Substitutions in a minibinder against the PARP4 BRCT domain

The target was the BRCT domain of human protein mono-ADP-ribosyltransferase PARP4.

Target sequence: MVMGIFANCIFCLKVKYLPQQQKKKLQTDIKENGGKFSFSLNPQCTHIILDNADVLSQYQLNSIQKNHVHIANPDFIWKSIREKRLLDVKNYDP

Starting binder: SEEDEQDAVIIRIVNYFARVQDLADAAIERGNFRRAVRLYRRFVRYIRRQKRRARRRFAREGNGFLMEILNNIDIDAEYVLRRAQRLLRRQQ

Predicted structure:
């Protein structure tokens, strides 16, 4: 079994403004590196990926606080792959 | 190409689910949980229909990625429907 850098990560994807080819690339990159993704926030999500800070509704913001989910922009995914390790989210604010 | 057609299906359905979630979130913020349930029930029927159509349309070629995306969306839709139904029950 090959463990990818996103093993144990489940990404909620809320990328509204990315071109569709980049959305597909993001999904493929997550999967090829051992991660899973969803299109709505659920309790198993470890991260939410936003391409803009304005994407979330107030209801979703409240859910984020309850679930202790990390927030990052798509560059977090691509830079983690480039660095071949799971980076800290602190430098990848939406 | 058949790959381009599958990509178009993914794009259409992902975008629609995002819009349904926006509408349902707005309804929940207003306390209209019945509307959120109706929106998600309609979407669950829709995604189930789209899975059947995709399986038939692309039965003779590779469709694993497409079906994986649709299955993920189906799972997500069921989750948000159940959550909306819980909110409605608590209101009653």
């Amino acid at each position: 079994m090959v463990m990818g850098i996103f093993a144990n990560c489940i990404f909620c994807l809320k990328v509204k403004y990315l071109p569709q080819q980049q959305k597909k690339k993001l999904q493929t990159d997550i999967k090829e590196n051992g991660g899973k993704f969803s299109f709505s926030l659920n309790p198993q999500c470890t991260h939410i990926i936003l391409d803009n800070a304005d994407v979330l509704s107030q209801y979703q913001l409240n859910s984020i606080q309850k679930n202790h989910v990390h927030i990052a922009n798509p560059d977090f995914i691509w830079k983690s792959i480039r660095e071949k390790r799971l980076l800290d989210v602190k430098n990848y604010d939406p | 190409s058949e790959e381009d057609e599958q990509d178009a299906v993914i794009i259409r359905i992902v975008n629609y689910f995002a819009r349904v979630q926006d509408l349902a979130d707005a309804a929940i913020e207003r306390g209209n949980f019945r509307r959120a349930v109706r929106l998600y029930r309609r979407f669950v029927r829709y995604i189930r229909r789209q899975k059947r159509r995709a399986r038939r349309r692309f039965a003779r070629e590779g469709n694993g990625f497409l079906m994986e995306i649709l299955n993920n969306i189906d799972i997500d839709a069921e989750y948000v429907l159940r959550r909306a139904q819980r909110l409605l029950r608590r209101q009653q």

All structures and binding outcomes here were predicted by computer, not measured.

1. The first mutant was Y79L+L87V, both in the binder's helix 3. Y79 had rested on target loop residues N42 and P43, while L87 grazed target Y59. Predicted affinity fell sharply, and the starting design remained the parent. The mutant could not be placed reliably on the target. Both side chains became smaller and may have covered too little surface, but neither could be blamed alone.

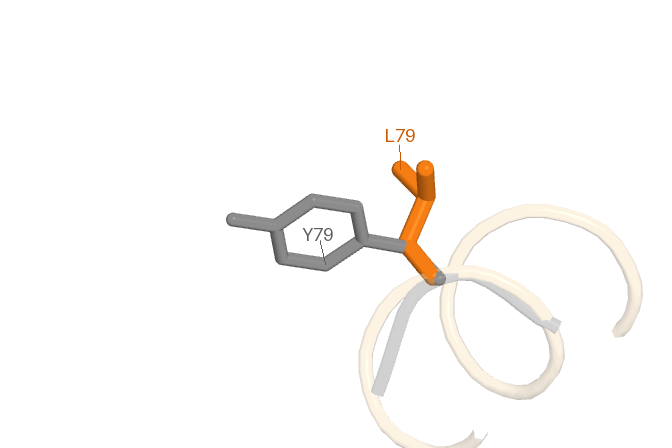
Y79L, with the parent overlaid on the mutant's pose; close-ups show old side chains in gray, new ones in orange and any nearby target residues in blue. In every panel, a dashed line is a polar contact in that particular model; only those that persist from model to model count as bonds in the text.

2. In E29V+F65L+Y79W, E29 had hydrogen-bonded to the backbone of target Q58, F65 had brushed target Q27 and T28, and Y79 had covered target N42 and P43. Predicted affinity was essentially unchanged, so the parent stayed. V29 met target Y59, L65 met target K24, and W79 added target L41. Binder D7, V14 and Q21 lost packing, which perhaps offset these gains.

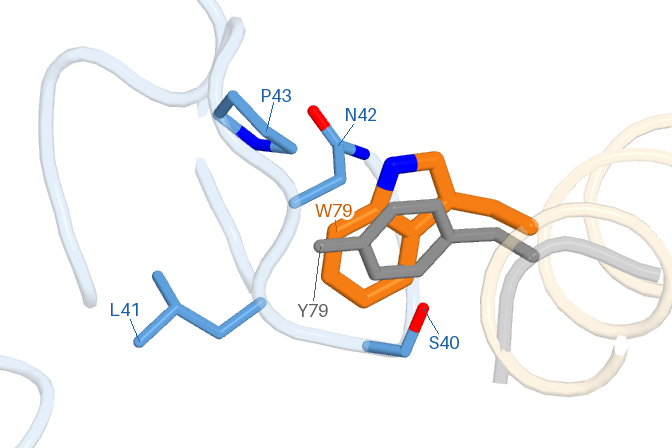
Y79W beside target S40, L41, N42 and P43.

3. I69S+R83F altered helix 3, where I69 had lain against target F37 and F39, and R83 against target Y59. The predicted effect was strongly negative, and the pair was dropped. No dependable pose emerged. A small polar serine would plausibly be a poor partner for two aromatic rings, although R83F may also have contributed.

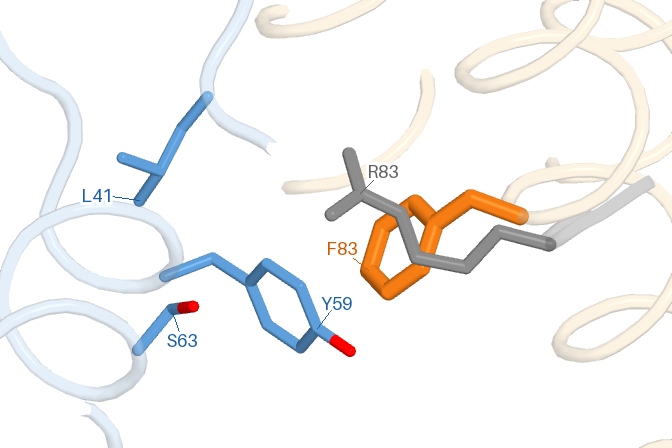
R83F with target L41, Y59 and S63.

4. E29S+N72M+R83I replaced the glutamate bonded to the backbone of target Q58, an asparagine just reaching target F37, and the arginine on target Y59. Predicted affinity held level, and the parent was retained. M72 settled against target F37, and binder D76 gained contacts with target F39 and S40. However, S29 had no lasting partner and I83 only skimmed target Y59, so gains and losses may have cancelled.

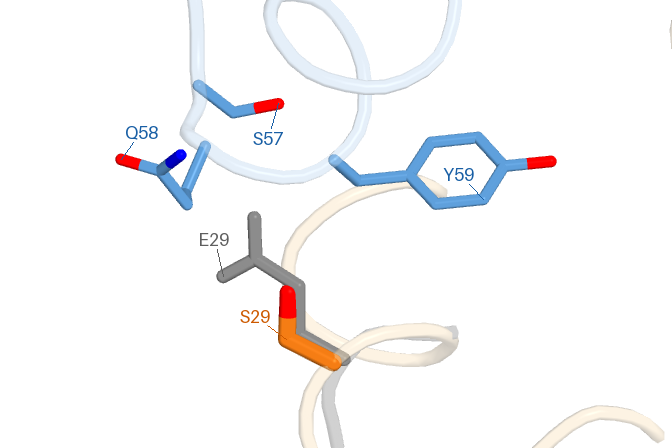
E29S near target S57, Q58 and Y59.

5. Next came N15F+I69V. N15, in helix 1, had lightly touched target Q20 and K23, and I69 had sat on target F37 and F39. The pair was predicted to impair binding severely and was discarded. Its pose was too uncertain to interpret. Together with mutant 3, it suggested that position 69 needed isoleucine's full hydrophobic bulk, though neither mutant changed that position alone.

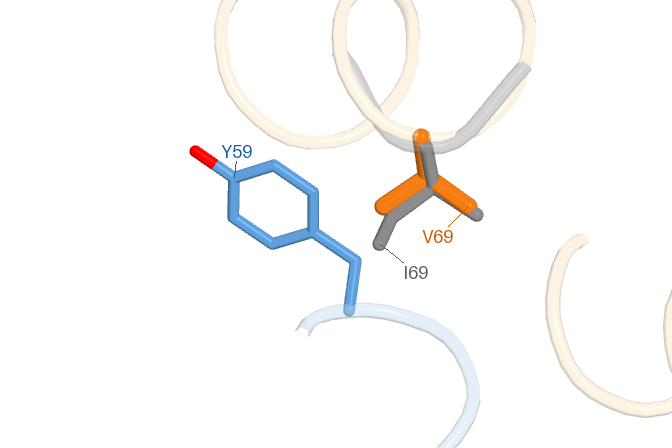
I69V and target Y59, with the parent overlaid on the mutant's pose.

6. N72Q+R83V changed the asparagine at the edge of target F37 and the arginine lying on target Y59. Predicted affinity rose greatly, and this mutant became the parent. Q72 stretched across target F37, S38 and F39, V83 kept only a faint contact with target Y59, and binder F65 settled onto target K24, Q27 and T28. Glutamine's extra methylene probably supplied useful reach along the target strand, but its contribution was not separated from that of R83V.

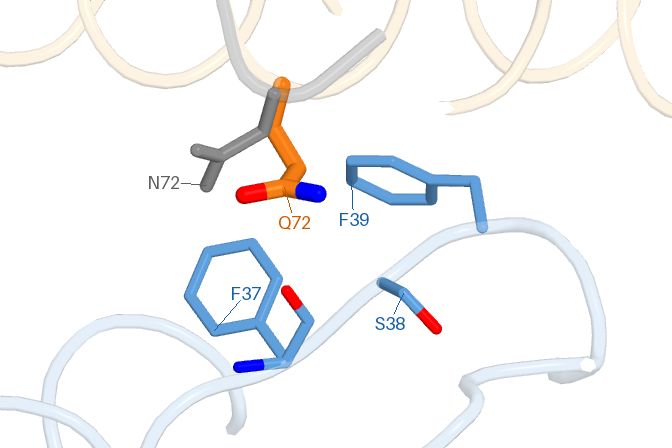
N72Q alongside target F37, S38 and F39.

7. In V44I+F65Y+Q72R, V44 of helix 2 had lacked a regular target partner, F65 had touched target K24, Q27 and T28, and Q72 had spanned target F37 to F39. The predicted effect was neutral, and nothing was carried forward. I44 stayed out of the interface. Y65 hydrogen-bonded to target Q27 but left T28, while R72 retained only target F39. The new bond may have compensated for reduced packing.

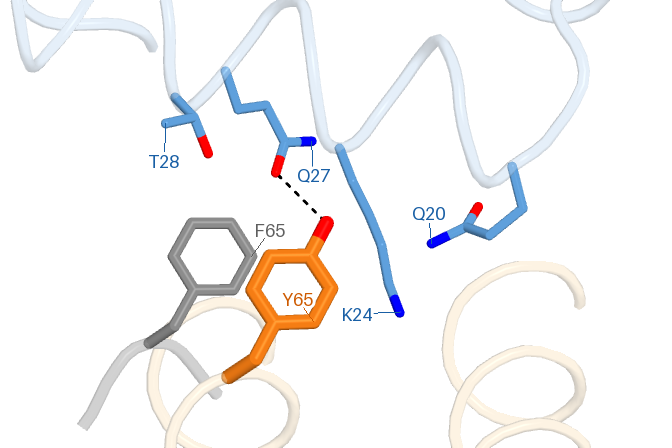
F65Y among target Q20, K24, Q27 and T28.

8. E3D+D76Y+Y79W involved both outer helices. E3 had formed a salt bridge with target K24, D76 had fitted against target S38 and F39 while bonding to the latter's backbone, and Y79 had covered target N42 and P43. Predicted affinity was far lower, so the parent stood. No trustworthy pose was available. Since mutant 2 had tolerated Y79W, suspicion fell mainly on D76Y, which put a bulky ring in place of a compact hydrogen-bond acceptor, although E3D could not be excluded.

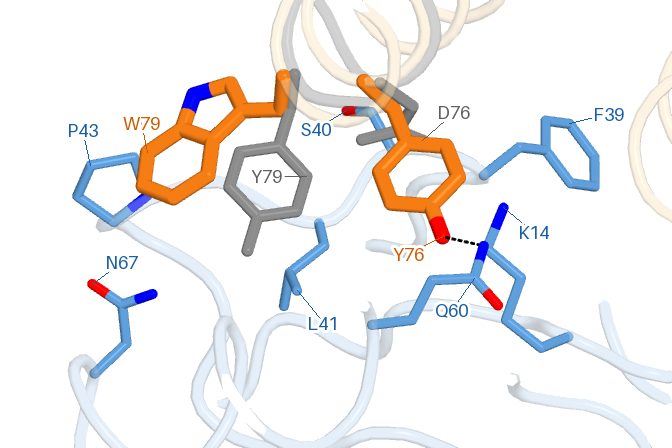
D76Y+Y79W, with the parent overlaid on the mutant's pose and target residues including F39, S40, L41 and P43.

9. I28K+E29S lay late in helix 1, where I28 had leaned on target Y59 and E29 had bonded to the backbone of target Q58 and Y59. Predicted affinity hardly moved, and neither substitution was kept. K28 still lay against target Y59, presumably through its hydrocarbon stem. S29 lost the backbone bonds, but new bonds from binder Q21 to target S40 and binder D25 to target Q60 may have made up the difference.

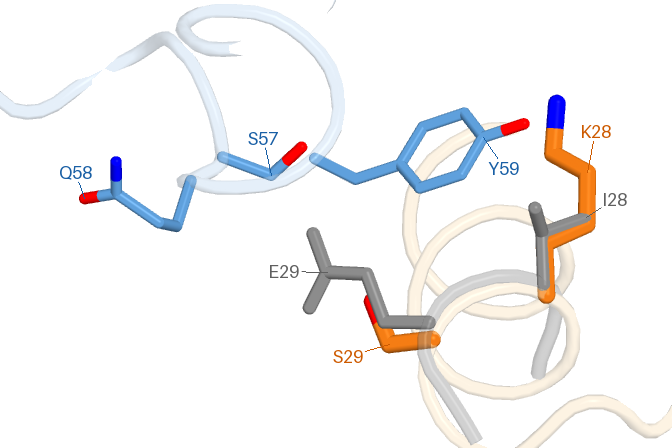
I28K+E29S beside target S57, Q58 and Y59.

10. Q72R+I75R replaced the glutamine spanning target F37 to F39 and a helix 3 isoleucine with no persistent target contact. The predicted effect was negative, and the parent remained. R72 bonded to the backbone of target F37 and touched S38 and F39, while R75 found no partner. These contacts did not explain the decline. Because mutant 7 had tolerated Q72R, the cost may have come from I75R or from placing two positive charges a helical turn apart.

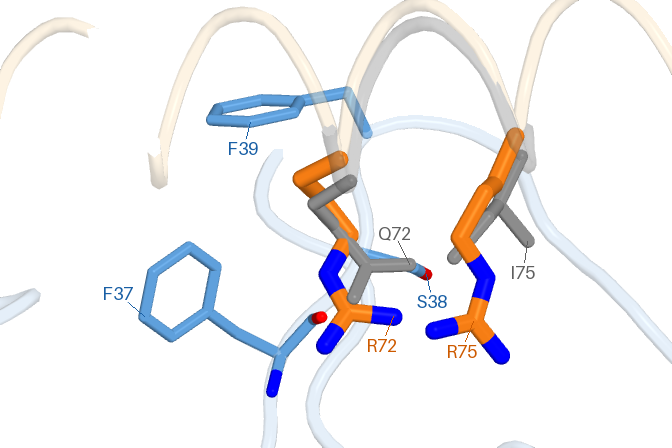
Q72R+I75R with target F37, S38 and F39.

11. N15E+D22Y changed two helix 1 residues that had only grazed target K23 and K16, respectively. Predicted affinity stayed about the same, and the pair was set aside. E15 remained at the fringe of target K23, and Y22 had no consistent contact. An acid near a lysine apparently offered little when no salt bridge formed.

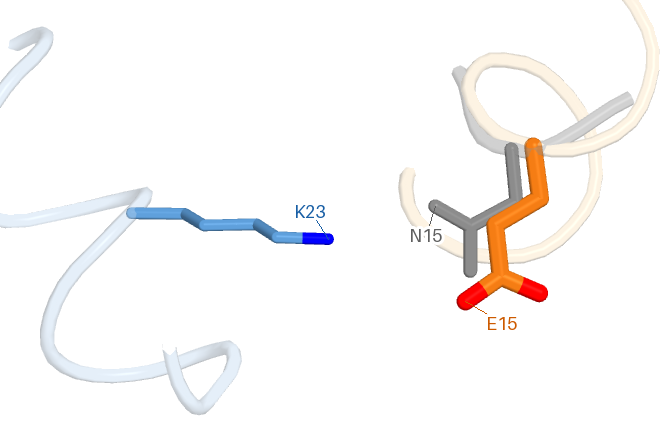
N15E near target K23.

12. In V80M+V83L, the two helix 3 valines had been just within reach of target S40 and Y59, respectively. There was no appreciable change in predicted affinity, and the parent was kept. Both longer side chains now packed against those partners. Meanwhile, binder E29 lost its bond to target Y59 and binder F65 left target T28, so filling these gaps may simply have redistributed contact.

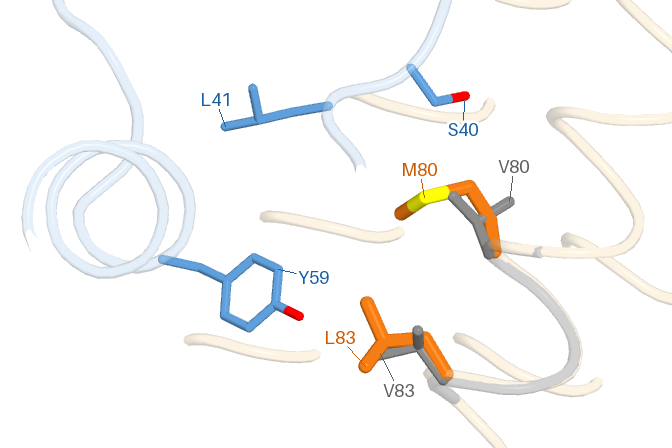
V80M+V83L with target S40, L41 and Y59.

13. I11A+R90A trimmed a helix 1 isoleucine resting on target Q20 and a helix 3 arginine that made no stable target contact. The pair was predicted to improve binding, and the mutant became the parent. A11 still touched target Q20, binder Q21 exchanged packing for a hydrogen bond to target S40, and binder D76 also reached that serine. A smaller residue at 11 may have let the helices sit more comfortably, though R90A could have shared the credit.

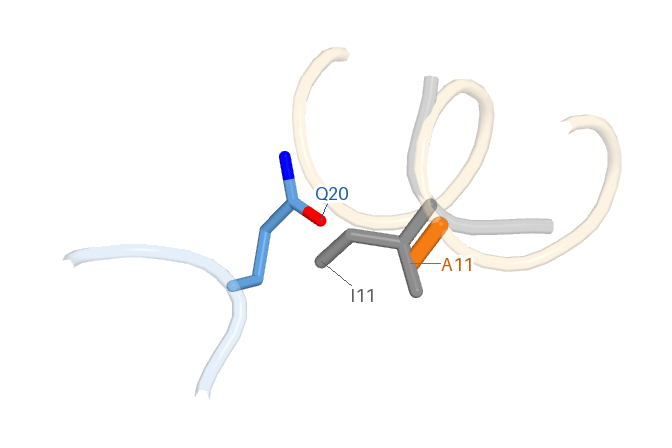
I11A next to target Q20.

14. E68M+Q72R replaced a helix 3 glutamate that had packed and formed a salt bridge with target K31, along with the glutamine on target F37 to F39. Predicted affinity was comparable to that of the parent, which stayed. M68 lay against target K31 and F37, and R72 kept glutamine's partners. Nonpolar contact seemed able to stand in for the salt bridge.

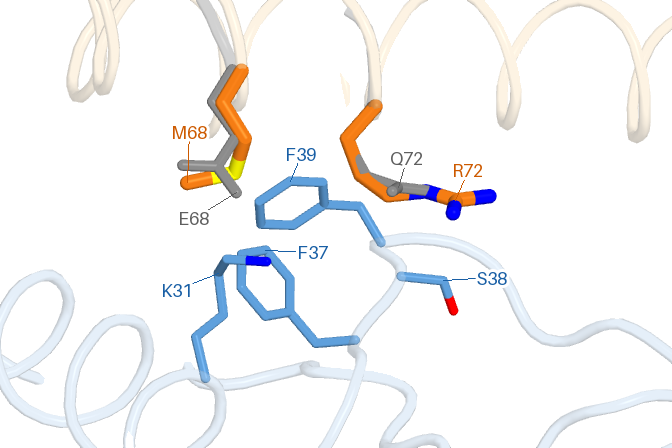
E68M+Q72R with target K31, F37, S38 and F39.

15. In V14L+E68M, V14 of helix 1 had touched target F39, and E68 had paired with target K31. The predicted effect was negligible, leaving the parent in place. L14 and M68 packed against the same respective partners, without the salt bridge, and binder N15 lost a hydrogen bond to target K23. There appeared to be room for leucine, but no clear reward in this combination.

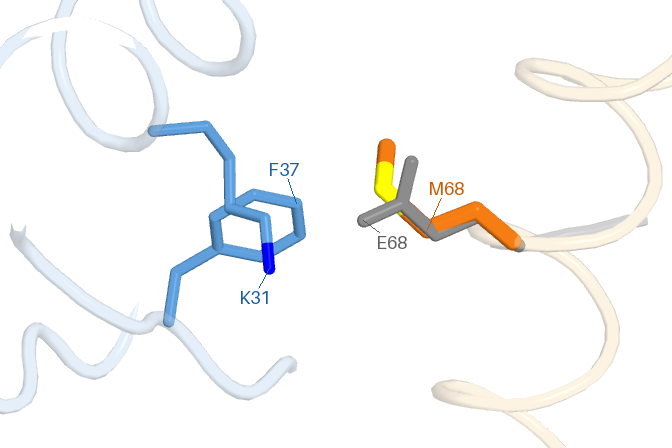
E68M beside target K31 and F37.

16. V14L+E29D+E68M combined those substitutions, facing target F39 and K31, with a shortening of E29, which had bonded to the backbone of target Q58 and Y59 and packed against Y59. Predicted affinity was slightly higher, and all three substitutions passed into the new parent. L14 and M68 kept their partners, while D29 preserved the backbone bonds and packed against target Q58. Binder V83 and L87 closed onto target Y59, and binder I10 met target Q20. Comparison with mutant 15 pointed to E29D, whose shorter side chain perhaps drew the target loop closer.

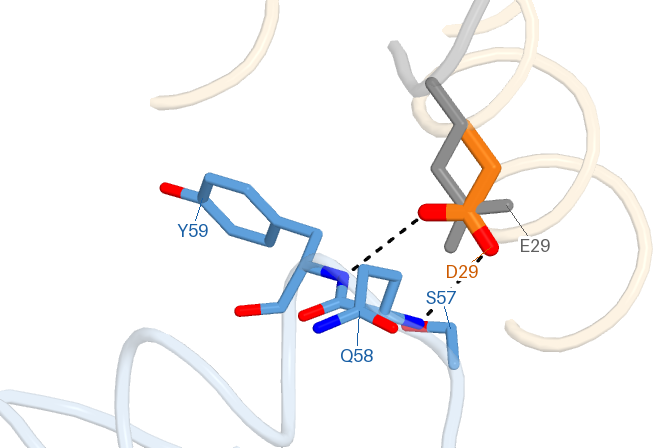
E29D alongside target S57, Q58 and Y59.

17. D4H+L14F+D25R ran along helix 1, where D4 had no regular partner, L14 contacted target F39, and D25 lay against target S57. Predicted affinity fell, and the mutant was not kept. F14 added target K23, R25 stayed on target S57, and H4 remained free. Binder I10 and I28 lost their packing, and binder D22 lost its salt bridge to target K16. The larger residues may have displaced the helix, or removing acids may have suited this lysine-rich target poorly.

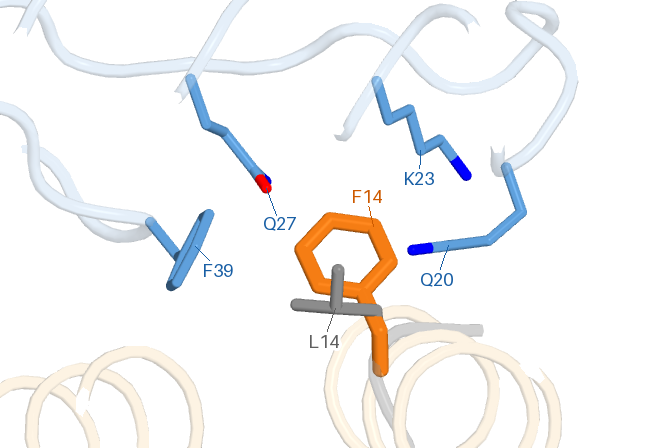
L14F among target Q20, K23, Q27 and F39.

18. M68W+L87Y put aromatic rings where methionine had touched target K31 and leucine had touched target Y59. Predicted affinity was much the same, and the parent was retained. W68 added target F37, and Y87 stayed on target Y59. Binder V83 lost target Y59 and binder D76 lost target S40, suggesting that the extra bulk traded one contact for another.

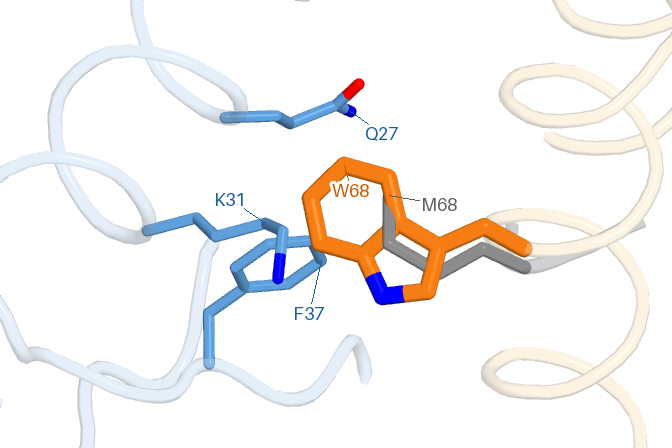
M68W with target Q27, K31 and F37.

The best design overall was mutant 16, which carried I11A+V14L+E29D+E68M+N72Q+R83V+R90A and had far higher predicted affinity than the start.

Final binder: SEEDEQDAVIARILNYFARVQDLADAAIDRGNFRRAVRLYRRFVRYIRRQKRRARRRFAREGNGFLMMILNQIDIDAEYVLRVAQRLLRAQQ

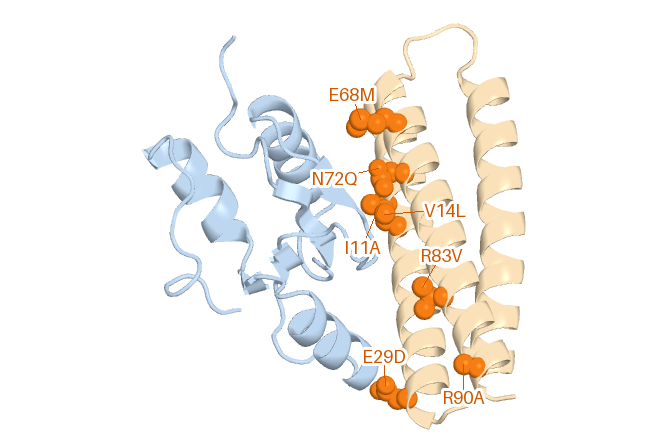
The final complex, with the target in pale blue, the binder in pale orange and side chains that differ from the start as orange spheres.

The predictions favored an interface centered on target F37 to S40. Hydrophobic binder residues L14, F17, I69 and I73 gathered around target F39, while binder Q21 and D76 hydrogen-bonded to its backbone. Isoleucine at 69 and aspartate at 76 appeared most worth preserving, and glutamine at 72, introduced with valine at 83, accompanied the largest gain. All of these preferences were inferred from combined substitutions.

Around that center, the predictions favored a short acid at binder position 29 for the backbone of target Q58 and Y59, with binder I28, V83 and L87 against the tyrosine. They also favored an aromatic residue at 79 over target N42 and P43, and possibly a small one at 11. Binder acids E3, D7 and D22 paired with target lysines, whereas position 68 accepted glutamate, methionine or tryptophan. The changes to avoid, each seen only in combination, were shrinking 69, shrinking 79 and 87 together, placing a ring at 76, pairing arginines at 72 and 75, and crowding helix 1 with phenylalanine at 14 and arginine at 25. Extra packing at the edges seldom raised predicted affinity.